# Designing a minibinder against a Clostridium nucleotidyltransferase family protein

Target sequence: MLKREDIMEILEELNFPKEHYWVLAGASLVMHGVKNETRDIDLGCSKFLFESLIKNGYKPIVLKNSSRVIRVNEGLEIFEEWNVDNVELINNLPVGSLESIRKHKIKLGREKDLRDIELIDSFLQQK

Starting binder sequence: QFSEALLRFLEFNYLRSLAGGSEDDEDSDSDVPRENYEDPKAPYANKTLAGQRAFAENARRLFAQ

The two are predicted to dock like this:
Amino acid sequence: MLKREDIMEILEELNFPKEHYWVLAGASLVMHGVKNETRDIDLGCSKFLFESLIKNGYKPIVLKNSSRVIRVNEGLEIFEEWNVDNVELINNLPVGSLESIRKHKIKLGREKDLRDIELIDSFLQQK
Amino acid sequence: QFSEALLRFLEFNYLRSLAGGSEDDEDSDSDVPRENYEDPKAPYANKTLAGQRAFAENARRLFAQ
């Protein structure tokens, strides 16, 4: 399981240009403080970063909606142009805003997404 | 040299792949359901530990310039 500090150390060490990616999904919730830990790091990225990875030998997978992803391993996925409304700097890392993450989970509507929405809403009301 | 956090992350994910990648929506925090993949069994780019270390080395080198 990955805590905030683990996510920070991993991403800083990978050294992707911070203007070209943003943290998503469960990892974003950990960075915001909504969850204490997660299994995965999911990133959205610009077309520039995605093409740079392809040129360096990483093979994209095409999803049913025609968007693309690079699956580095079981716990690291990088999604081409997974857009969010806002990106926030948290501990000097670019993270999708809670509203952006919540909005996407509403569209997904899985039981685990609904549980995450409840956690987000509780977090926001405790502030 | 790589931090312990990165090395543990790479090793953990290598071990997950050896267990058959038995990943369902409950075992993943991804916001992309498995049914959105054309092939839900699509292989990972770096199934070996050496490959995962090479990914990390290439990423650092690629953007250090």

All structures here were computed rather than measured, as was every verdict on whether a change strengthened, weakened or maintained binding.

## Step 1: F9L, F55H, A56G

Relative to the starting design, the first reference, these changes were expected to hurt badly. No reliable complex emerged. In the binder's first helix, Phe9 had rested on target Leu2, Ile10, Ile41, Gly75 and Leu76. In its second, Phe55 had met target Leu14, Phe16, Tyr58, Val72 and Leu76, while Ala56 grazed Leu14. Smaller or more polar replacements probably covered these greasy surfaces poorly, and glycine can destabilize a helix.

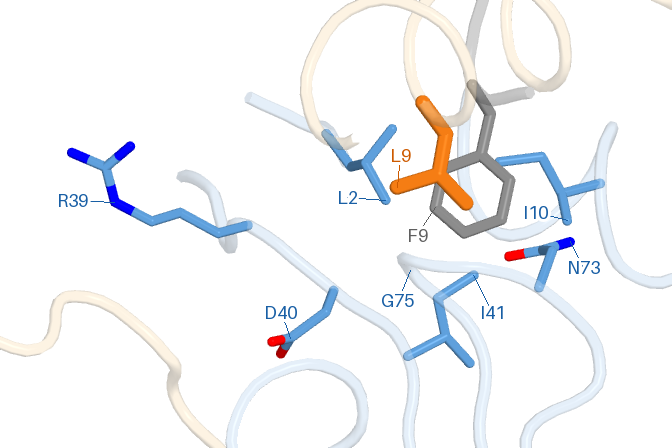
F9L near target Leu2, Ile10 and Ile41, with the old side chain gray, the new one orange and target residues blue. Dashes in these pictures mark polar contacts in a single prediction; the discussion ignores those that don't recur across predictions.

## Step 2: N13K

This change was expected to hurt severely. Binder Asn13, in the first helix, had lain against target Asn73 and Glu74 and hydrogen-bonded to the Gly75 backbone. With lysine, the binder could not be placed with confidence, suggesting that a long, charged side chain could not replace the compact amide.

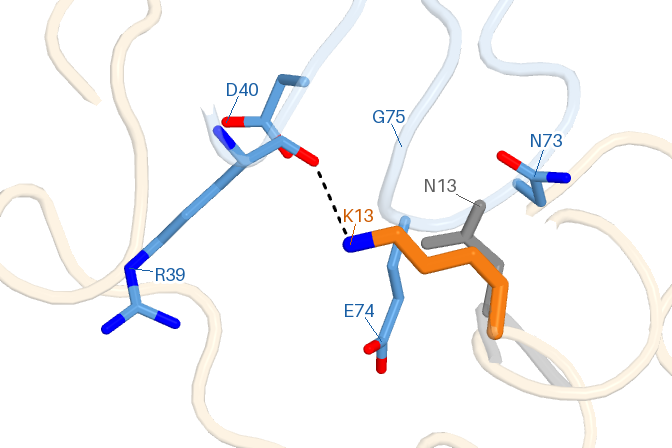
N13K beside target Asn73, Glu74 and Gly75.

## Step 3: F9N, S28N, R60Y

The trio was expected to hurt greatly, and the binding arrangement became uncertain. Binder Ser28, in the long central loop, had bonded through its backbone to target Lys112, and Arg60, in the second helix, had touched target Glu13. Putting polar asparagine into Phe9's hydrophobic site was a plausible cause, though it was not tested alone.

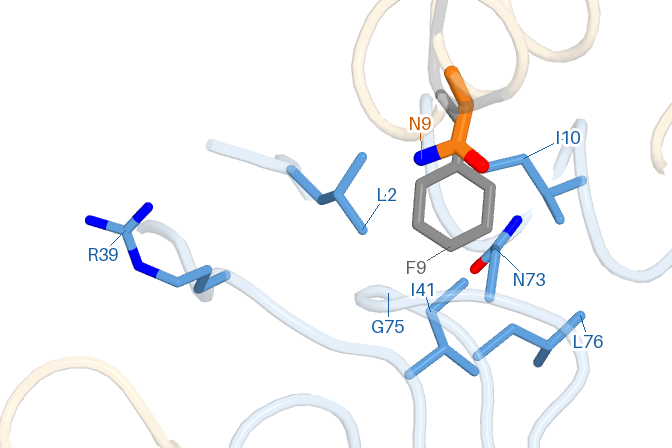
F9N among target Leu2, Ile10, Ile41 and Leu76.

## Step 4: R8Y, Y37E, R60V

Together these were expected to hurt considerably. The model gave no dependable complex. Binder Arg8 had only brushed target Asp6, but Tyr37, in the central loop, had leaned on target Leu63 and Arg71 and hydrogen-bonded to Glu77. Glutamate removed the ring and may have repelled Glu77, while the loss of binder Arg60's contact with target Glu13 could also have mattered.

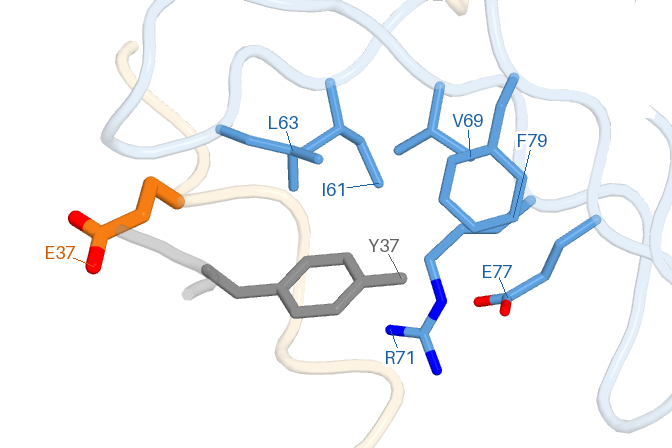
Y37E, laid onto the earlier design's pose, near target Leu63, Arg71 and Glu77.

## Step 5: N58H

Histidine was expected to leave binding about the same, so it was not kept. Binder Asn58, in the second helix, had scarcely reached target Tyr58, whereas histidine hydrogen-bonded to both Tyr58 and Asn56. Losses elsewhere may have offset this: binder Asn46 gave up a bond to the target's Val72 backbone, and binder Leu62 left target Ser52.

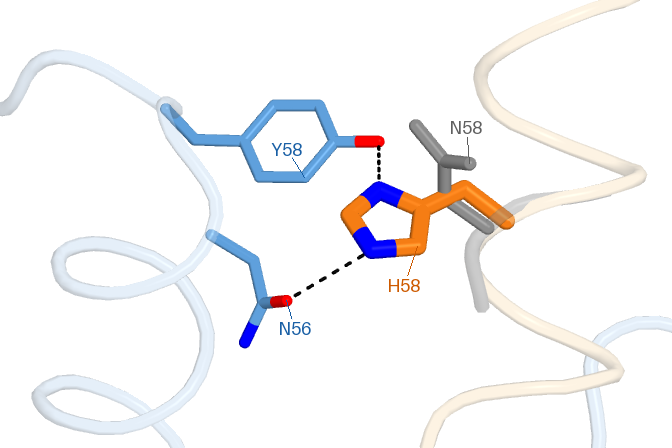
N58H beside target Asn56 and Tyr58.

## Step 6: N13R

Arginine was expected to hurt sharply. As with lysine, no trustworthy complex remained. Although target Glu74 offered an opposite charge nearby, binder position 13 apparently needed the close fit and the bond to target Gly75 that asparagine supplied.

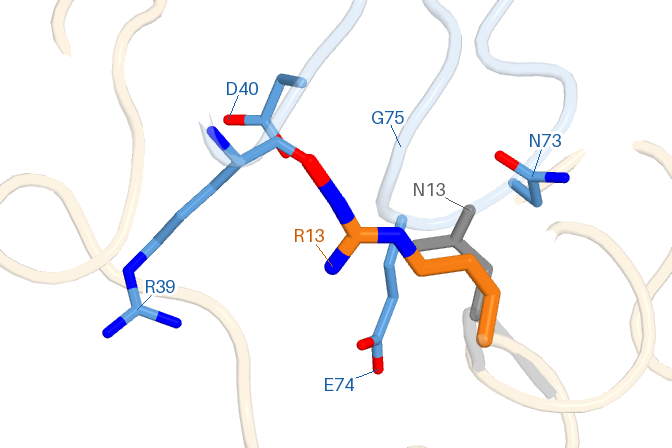
N13R near target Asn73, Glu74 and Gly75.

## Step 7: R34W

Little difference in binding was expected, and the reference stood. Binder Arg34, in the central loop, had sat near the like charge of target Arg71. Tryptophan removed that potential repulsion but found no lasting partner. Around target Val72, binder Tyr44 and Gln52 gained contacts while Asn46 lost its own.

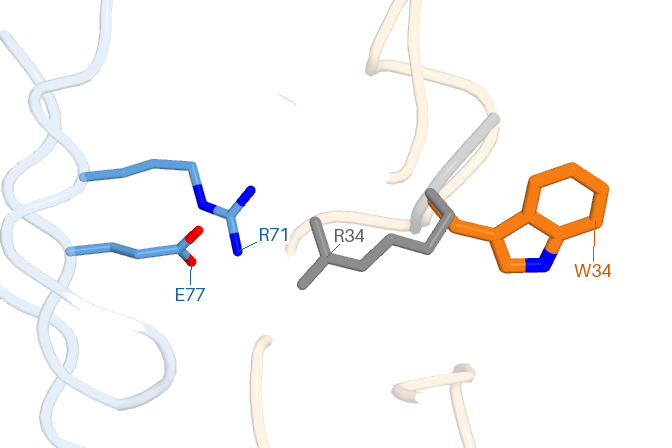
R34W near target Arg71 and Glu77.

## Step 8: F2M, R16H, S30Q

This combination was expected to hurt heavily, with the binder's placement left unresolved. Binder Phe2 had touched target Glu13, Arg16 had formed a salt bridge with target Asp40, and Ser30 had bonded through its backbone to target Arg110. Shorter, mostly neutral histidine probably could not sustain the salt bridge, and glutamine may have crowded the loop.

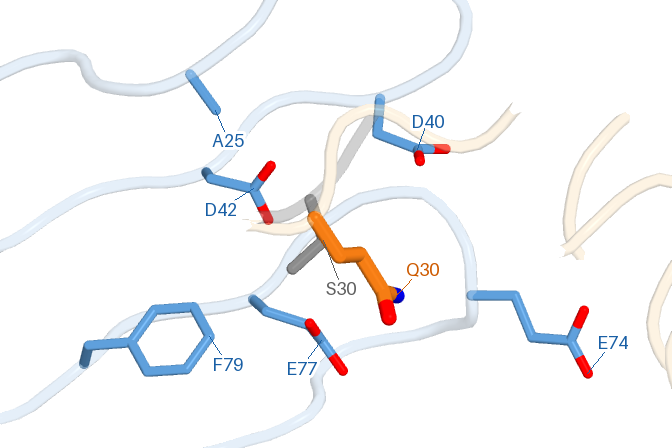
S30Q near target Ala25, Asp42, Glu77 and Phe79.

## Step 9: L10Y, S28N, P33V

These changes were expected to hurt, and the modelled complex was unreliable. Binder Leu10 had hardly met target Asn73, but Pro33 had rested on target Leu108 and Arg110. Proline restricts the backbone, so valine may have loosened the central loop, which also carried the change at Ser28. Their separate effects remained unknown.

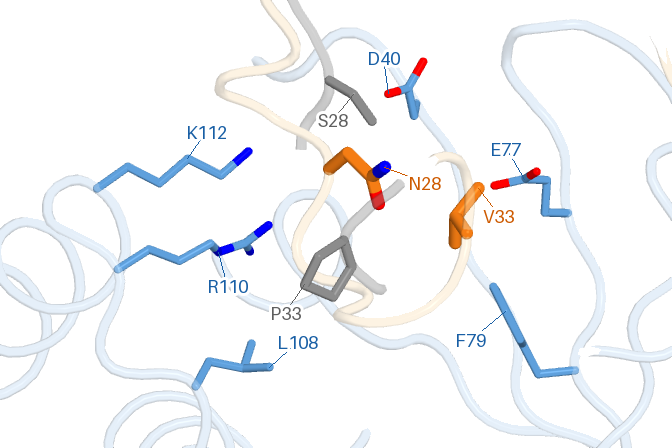
S28N and P33V with target Asp40, Leu108, Arg110 and Lys112.

## Step 10: F2A

This change was expected neither to help nor to hurt, and was set aside. Near the binder's N-terminus, alanine kept only a trace of Phe2's contact with target Glu13, while the backbones of binder Ala5 and Leu6 picked up bonds to that glutamate. The ring appeared dispensable.

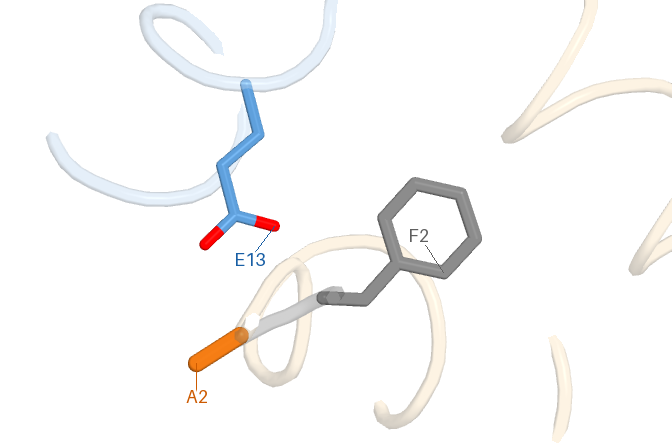
F2A next to target Glu13.

## Step 11: N36D

Binding was expected to hold steady, leaving the reference unchanged. In the binder's central loop, both asparagine and aspartate formed a backbone-to-backbone hydrogen bond with target Lys64. Such a bond depends little on the side chain, and the added charge made no salt bridge.

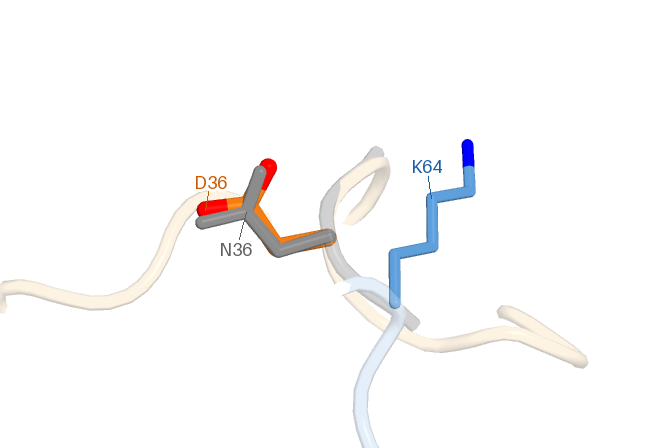
N36D next to target Lys64.

## Step 12: S30A

Alanine was expected to have no appreciable effect and was not retained. It preserved binder Ser30's backbone bond to target Arg110, so the hydroxyl seemed unnecessary. Nearby, a backbone bond to target Lys112 passed from binder Asp25 to Glu26.

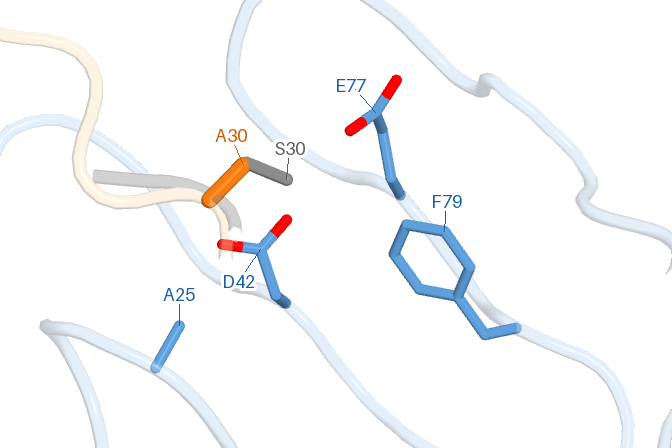
S30A near target Ala25, Asp42, Glu77 and Phe79.

## Step 13: R16N, D27W, Q52S

The set was expected to hurt. Binder Asn16 still touched target Glu74 but lacked arginine's salt bridge to Asp40. Binder Ser52 kept glutamine's hydrogen bond to target Asn73 without its packing. In the loop, Trp27 made new contact with target Arg39, which apparently did not repay those losses.

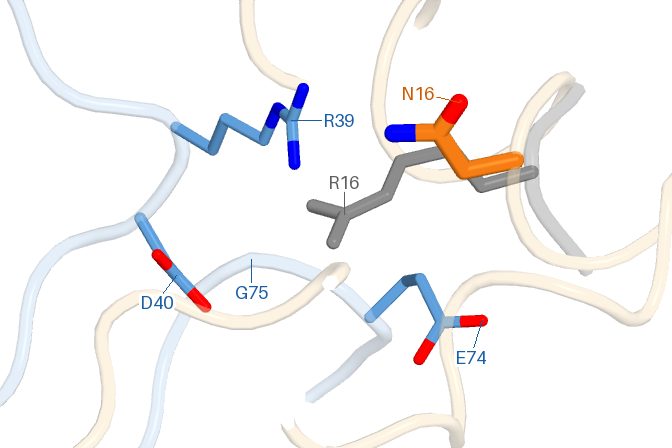
R16N near target Arg39, Asp40 and Glu74.

## Step 14: S17A, E38V, A45V

These changes were expected to help, and the variant became the reference. Binder Val45, in the central loop, kept alanine's backbone bond to target Arg71 and added packing against Tyr58 and Val72. Binder Val38 still touched target Lys64, and Ala17, like serine, only skimmed target Glu74. The extra hydrophobic contact at position 45 was a plausible but unisolated contributor, and it came as binder Asn46 lost its bonds to target Val72.

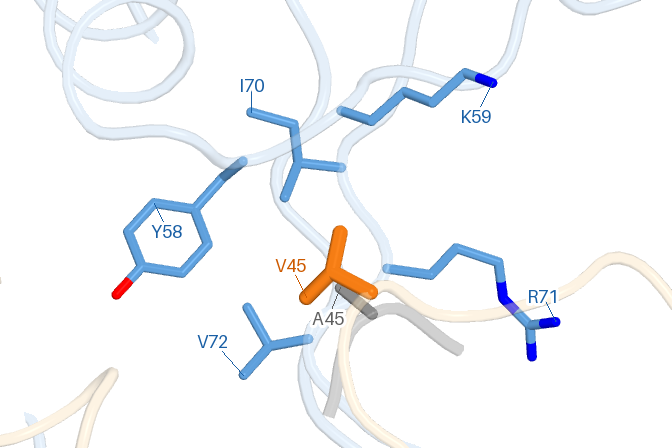
A45V beside target Tyr58, Arg71 and Val72.

## Step 15: N36D, N46S, L62M

This group was expected to help further, and was carried forward as the reference. In the binder's second helix, flexible Met62 retained leucine's contacts with target Ser52 and Asn56 and also reached Leu53, as binder Phe55 now did. Binder Asp36 kept the backbone bond to target Lys64, while Ser46 made no persistent contact where asparagine had made only faint ones. Better coverage of Leu53 may have explained the gain, but no single change could be credited.

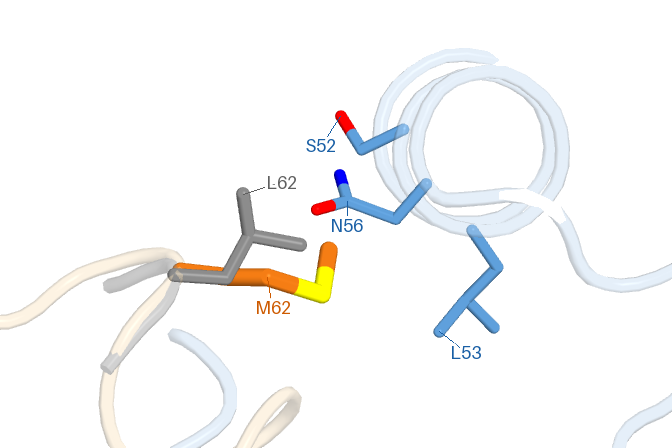
L62M against target Ser52, Leu53 and Asn56.

## Step 16: N58H

Histidine was expected to help this time, and it was kept. In the reference, binder Asn58 already packed against target Tyr58 and hydrogen-bonded to it. Histidine preserved both interactions and extended them to target Asn56, although binder Asn13, Tyr37 and Tyr44 each lost some contact. Since the same change had been neutral in step 5, its value seemed to depend on the changes adopted in between, for reasons the contacts did not settle.

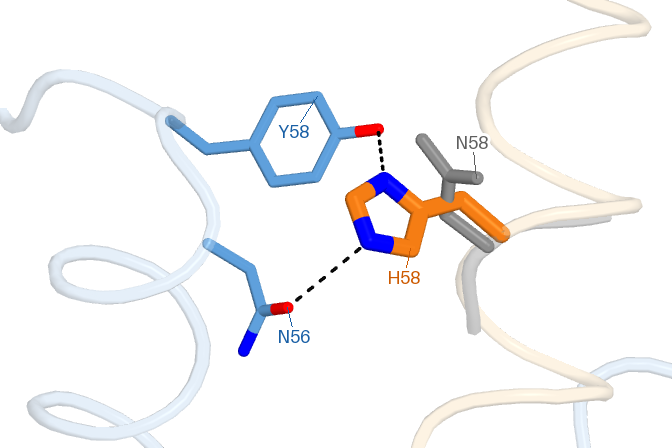
N58H with target Asn56 and Tyr58.

## The final design

The best design carried S17A, N36D, E38V, A45V, N46S, N58H and L62M. It formed a confidently modelled complex and was predicted to bind far better than the starting design.

Final binder sequence: QFSEALLRFLEFNYLRALAGGSEDDEDSDSDVPREDYVDPKAPYVSKTLAGQRAFAEHARRMFAQ

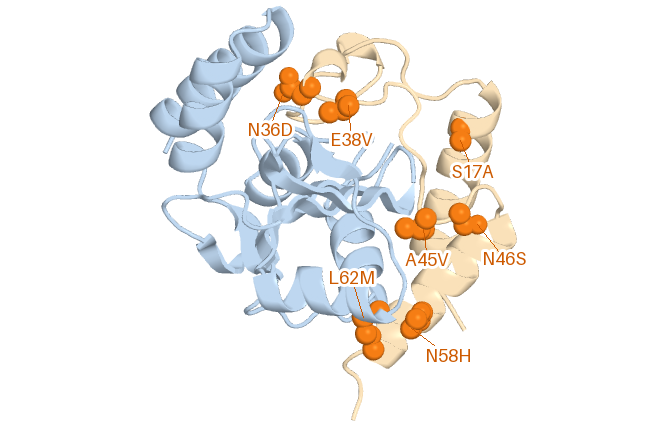
The final complex, with the target pale blue, the binder pale orange and side chains that differ from the start as orange spheres.

## What this target wants from a binder

The predictions favored large aromatic side chains at binder positions 9 and 55, covering the target's hydrophobic surfaces around Ile10 and Val72. They also favored Arg16 opposite target Asp40, Tyr37 by target Leu63 and Glu77, and Pro33 on target Leu108. Every variant that replaced one of these fared worse, though always with other changes present. The clearest evidence concerned binder position 13, where the compact amide bonded to target Gly75 and long, positive side chains were to be avoided.

The binder's central loop also relied on backbone hydrogen bonds, with Asp31 paired with target Lys105 and Val32 against target Phe79 and Trp82, although those two positions were never varied. Binder positions 2, 34 and 36 tolerated the single changes tried, and position 30 accepted small alanine.

Predicted gains came with modest extensions of existing contacts: valine at binder position 45 toward target Tyr58 and Val72, methionine at 62 toward target Leu53 and, in that setting, histidine at 58 bridging target Asn56 and Tyr58.